Side-chain recognition between a minibinder and a Tr-type G domain protein

The target was a eukaryotic Tr-type G domain-containing protein, possibly a single domain of it. Its site was a largely helical surface of aromatic and aliphatic side chains, bordered by polar and basic groups.

Target sequence: MNVLDCPGHVNFSDESTAAMQVSDGVILMVDVVEGVMMHTENLVKAALLAKLPLLLVVNKVDRLIIELKLPPQDAYFKLLHTIEEVNRLVEVHTPLGDKFKRLSPELGNVLFASAQHGWCFSLESFSLLYAQRQHGINPAELAKRLWGDVYYSPGTRTFKSKVPYEGAHRSFVQFILEPIYKIYAQVRRGQSS

Starting binder, 63 residues in three helices: MSEEQFILFFYGILLIVLFKQSKGGNPKFRKRLKKEIKKVIKILEEDDDEDAKETIKFLKKLL

All structures and binding outcomes here were computed, with no affinity measurements behind them.

The starting design served as the running best. In the first mutant, F to T at position 10, N to Q at position 26 and E to K at position 54 decreased predicted affinity. On binder helix 1, F10 had lain against target F126, Y130 and F175; threonine reached only F175. On helix 3, lysine forfeited a salt bridge to target R133, while the loop glutamine still met target H117. Either loss could have mattered.

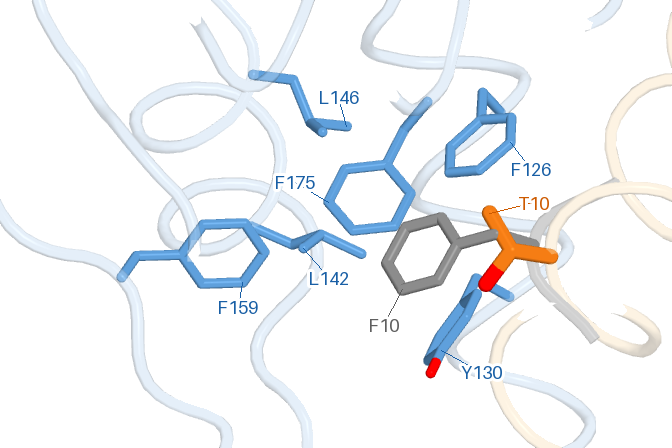
F to T at position 10 near target F126, Y130 and F175, with the old side chain gray, the new one orange and target residues blue. Each close-up shows one of several predicted models, with close polar atoms joined by dashes; some don't hold up in repeat predictions, and the text doesn't count them.

With F to Q at position 9 and Q to I at position 21, predicted binding was far weaker. Binder F9 had grazed target Q134, and binder Q21 had rested on target C120. The mutant could not be placed reliably, leaving the cause unclear.

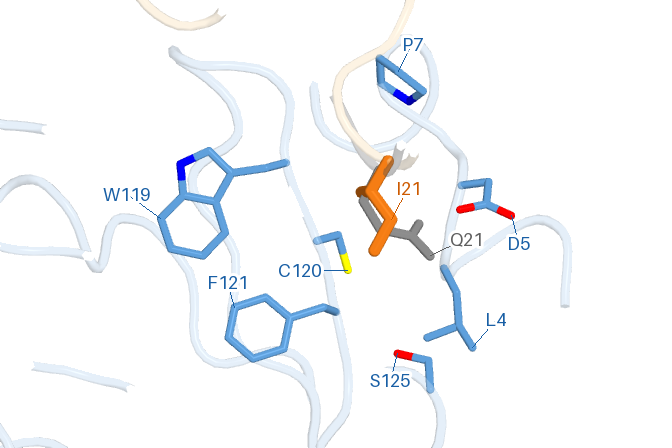
Q to I at position 21, near target W119, C120 and F121.

Combining I to V at position 7, G to R at position 25 and E to D at position 36 was expected to reduce affinity greatly. Binder I7 had contacted target Y152 and F175, whereas the other two residues hardly reached the target. Shortening it may have loosened the packing, but no dependable complex emerged to confirm this.

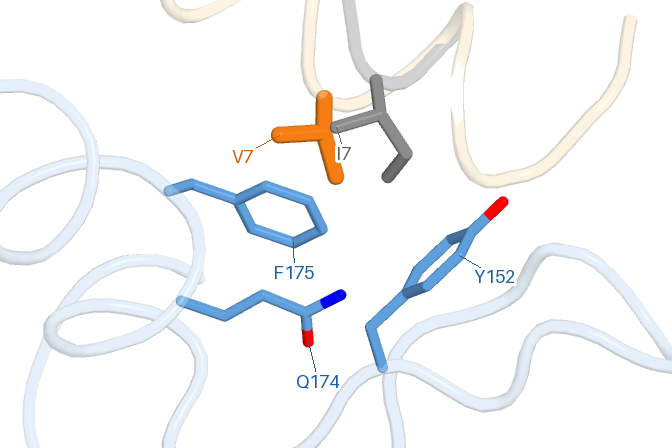
I to V at position 7, near target Y152 and F175.

The mutant with S to N at position 2 and Q to L at position 21 was predicted to bind worse. Asparagine preserved a backbone hydrogen bond to target R157, and leucine touched target F121 as well as C120. Binder R32 meanwhile left target Q186. The added nonpolar contact brought no net benefit.

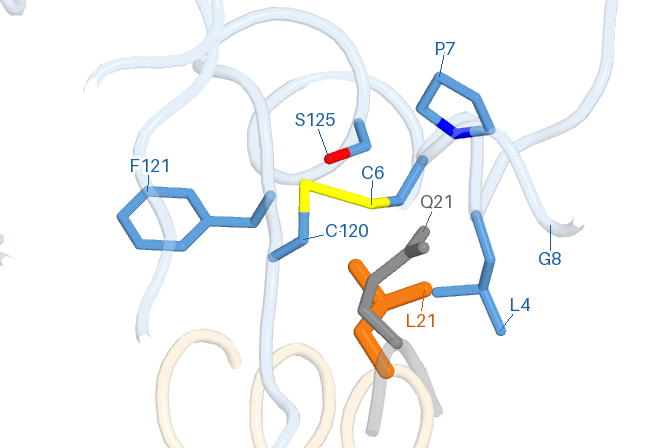
Q to L at position 21, near target C120 and F121.

Pairing S to H at position 2 with F to I at position 10 was inferior by the score, and the binding mode was uncertain. Like threonine, the β-branched isoleucine may have been too short to span target F126, Y130 and F175.

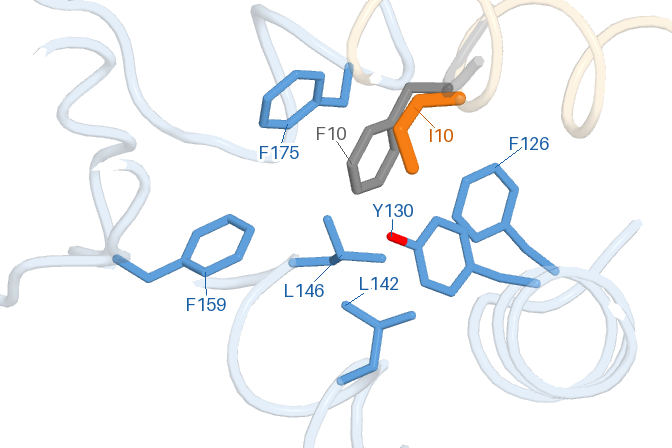
F to I at position 10, near target F126, Y130 and F175.

After L to E at position 14, V to A at position 17 and F to W at position 29, predicted affinity decreased sharply. No trustworthy pose resulted. Binder L14 had occupied a nonpolar patch of target F126, I176 and P179, where burying a carboxylate would probably be costly. Alanine offered less surface to target F121, and tryptophan may have crowded target W119 and Y184.

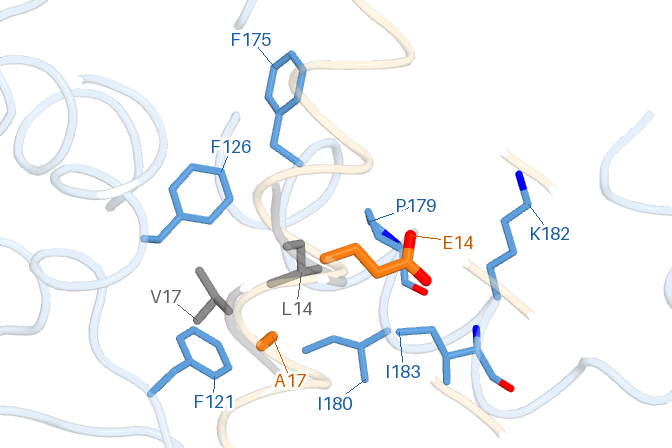
L to E at position 14 and V to A at position 17, laid onto the earlier design's pose near target F121, F126 and P179.

The substitutions S to Q at position 22 and R to V at position 32 increased predicted affinity, and this mutant became the running best. The loop serine had leaned on target W119; the longer glutamine hydrogen-bonded to the backbone of target H117 and G118. On helix 2, valine kept the contact with target Q186 and added V187, a good nonpolar match. These gains apparently outweighed lost helix 1 contacts with target L129 and F175.

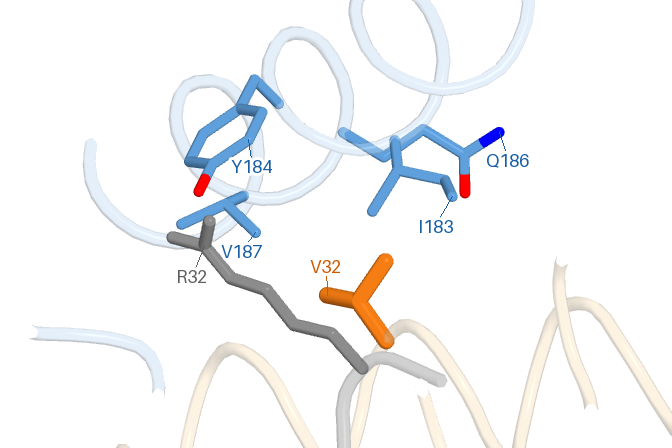
R to V at position 32, near target Q186 and V187.

On that background, L to V at position 14, V to F at position 17 and F to V at position 29 made predicted binding far weaker. Phenylalanine spread from target F121 to L4, S125, F126 and L129. However, binder V14 retained only target P179, and binder V29 only target V187, giving up H117, W119, I183 and Y184. The two truncations probably cost more than the new ring supplied.

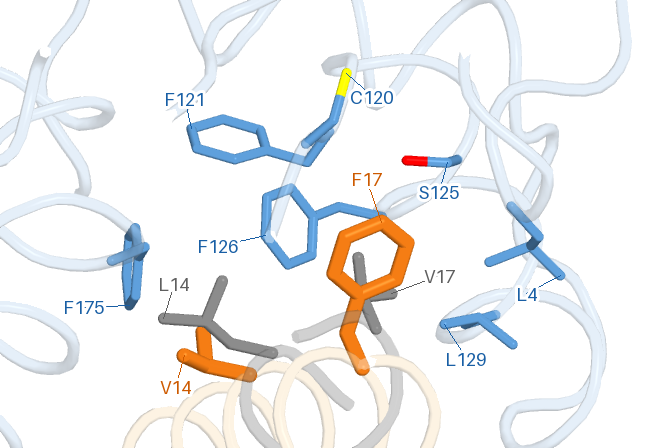
V to F at position 17 and L to V at position 14, near target F121, F126 and L129.

A mutant bearing F to Y at position 9 and Y to M at position 11 was predicted to bind much worse. In the running best, F9 had lain against target Y130 and R133; tyrosine merely brushed Y130 and Q134. Methionine kept target P179 but traded K182 for I183. Binder E36 also lost a hydrogen bond to target Q186, though these shifts did not clearly explain so large a decline.

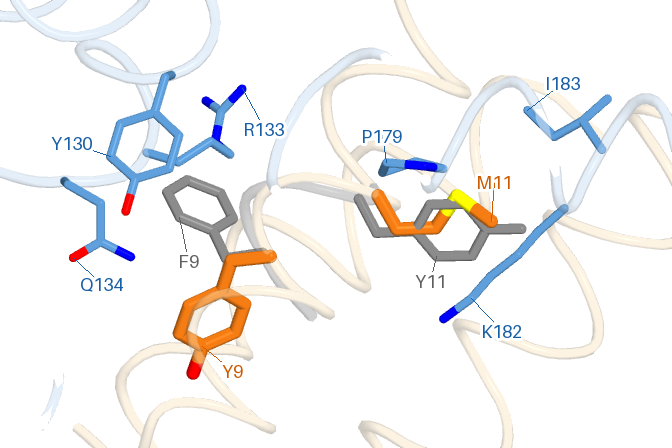
Y to M at position 11 and F to Y at position 9, near target Y130, P179 and K182.

Changing L to K at position 15 and E to M at position 36 was expected to reduce affinity severely, and gave no reliable pose. Leucine had covered target I183, and glutamate had hydrogen-bonded to target Q186. Placing a charge beside a hydrocarbon while removing a polar partner plausibly mismatched both spots.

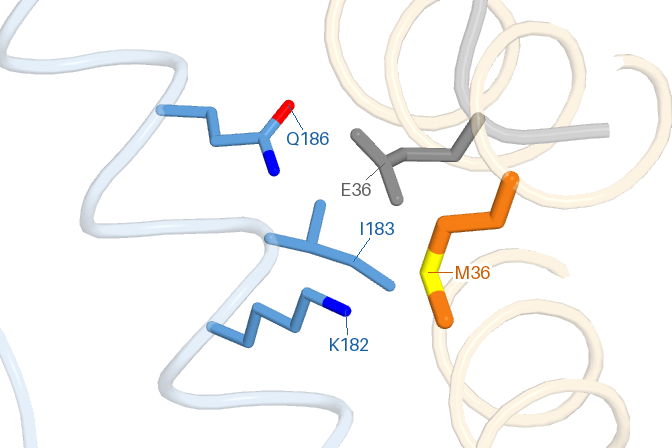
E to M at position 36, laid onto the earlier design's pose near target K182, I183 and Q186.

The combination of E to Q at position 3, F to Y at position 6 and K to E at position 23 was far inferior by the score. Glutamine met target Y152 as well as P154, and tyrosine exchanged target R157 for F159 and F175. The loop residue at position 23 lost its marginal contacts, and binder E36 its hydrogen bond. The contacts offered no convincing explanation.

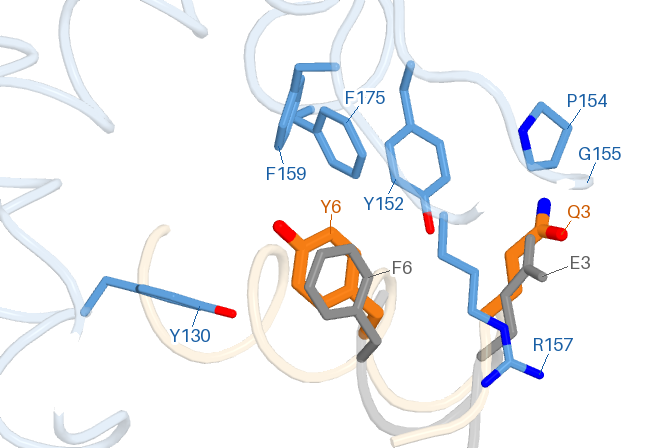
F to Y at position 6 and E to Q at position 3, near target Y152, P154 and F175.

With E to D at position 3 and V to L at position 17, predicted binding was stronger, and both substitutions were carried forward. Glutamate had only rested on target P154; the shorter aspartate also hydrogen-bonded to target Y152 and the G155 backbone. Valine by then touched only target F121, whereas leucine extended to F126 and L129, probably filling that nonpolar surface better. The binder's E36 hydrogen bond vanished here too, suggesting it was dispensable.

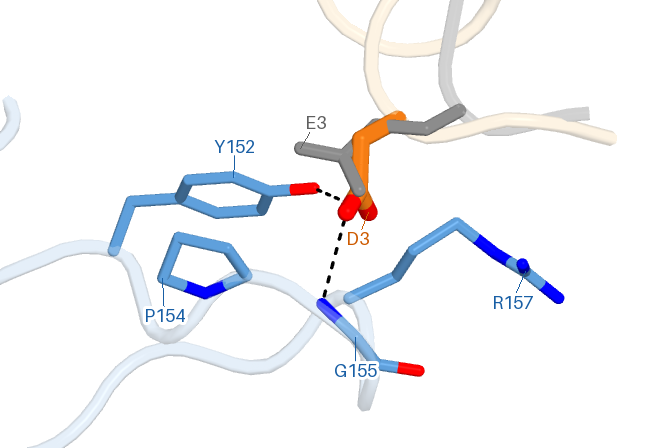
E to D at position 3, near target Y152, P154 and G155.

Next, L to I at position 14, I to R at position 43 and T to W at position 55 increased predicted affinity, giving a new running best. Isoleucine kept target F121, F126 and P179 and added I176. On helix 3, tryptophan replaced a hydrogen bond to target R133 with packing, possibly a cation–π interaction. Position 43 stayed off the interface, and binder D3 swapped its bond to target Y152 for a salt bridge with R157. No single substitution could be credited.

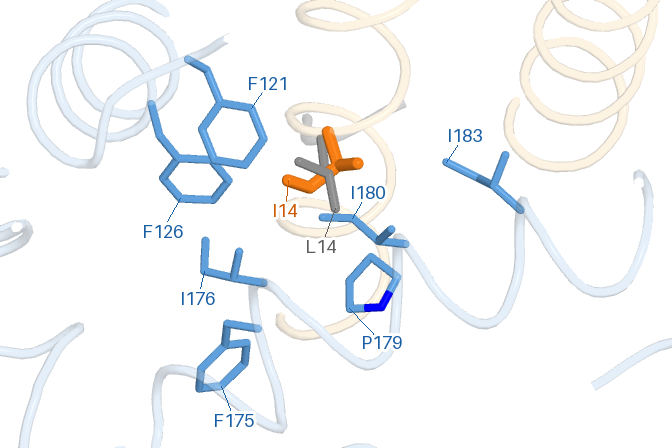
L to I at position 14, near target F121, F126, I176 and P179.

Substituting F to A at position 9 and F to M at position 10 left predicted affinity about unchanged, so the running best stood. Alanine gave up contact with target Q134. Methionine preserved target F126, Y130 and F175 and reached L146 instead of L142, suggesting that a long, flexible chain could stand in for the ring.

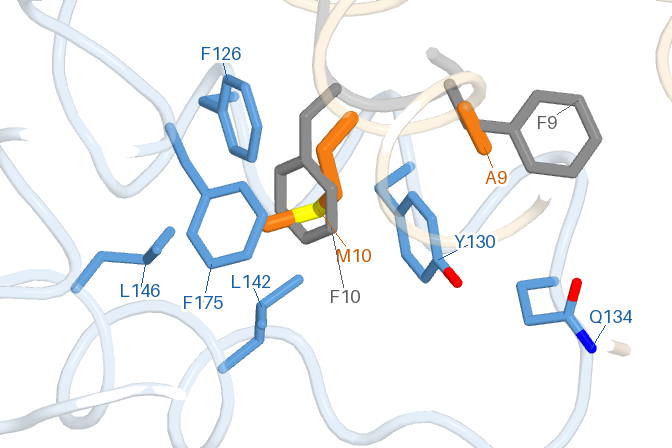
F to M at position 10 and F to A at position 9, near target F126, Y130, Q134 and F175.

The mutant with L to H at position 18 and E to H at position 54 was predicted to bind far worse. Leucine had contacted target W119 and F121; the more polar histidine met W119 and I183. Binder I14 also lost target F121, and binder F29 lost target W119. Since binder E54 had only skimmed target R133, disruption of the nonpolar cluster seemed the likelier cause.

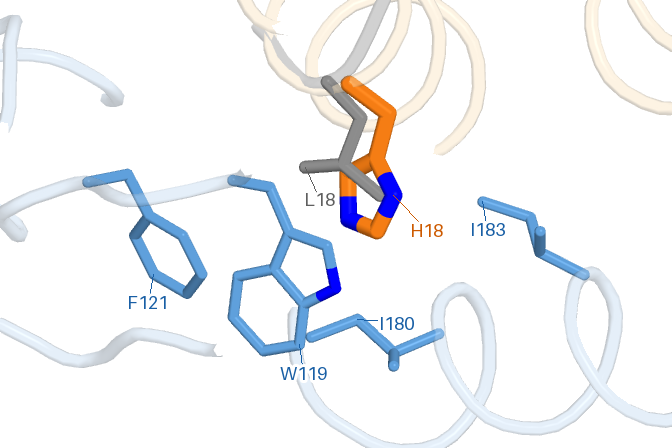
L to H at position 18, near target W119, F121 and I183.

The overall best design therefore carried D3, I14, L17, Q22, V32, R43 and W55. It was predicted to bind far better than the start, with a confidently modelled interface.

Final sequence: MSDEQFILFFYGIILILLFKQQKGGNPKFRKVLKKEIKKVIKRLEEDDDEDAKEWIKFLKKLL

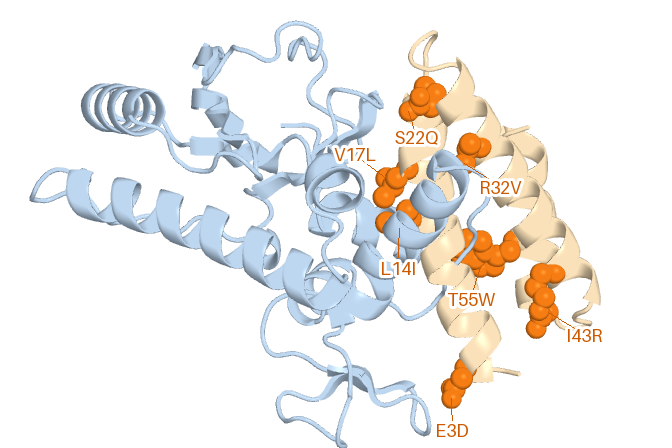
The final complex, with the target pale blue, the binder pale orange and side chains that differ from the start as orange spheres.

The predictions favored a nonpolar face on binder helix 1: phenylalanine or methionine at position 10, isoleucine or leucine at 14, and leucine at 15, 17 and 18. Binder F29 and V32 extended this face toward target W119 and V187. Around it, the preferred design set aspartate at position 3 against target R157, glutamine at 21 and 22 against the target backbone, and tryptophan at 55 against target R133. Because substitutions came in groups, these individual preferences remained inferences. The changes to avoid appeared to be charged or polar residues at positions 14, 15 and 18, β-branched residues at 10, and truncation at 14 or 29.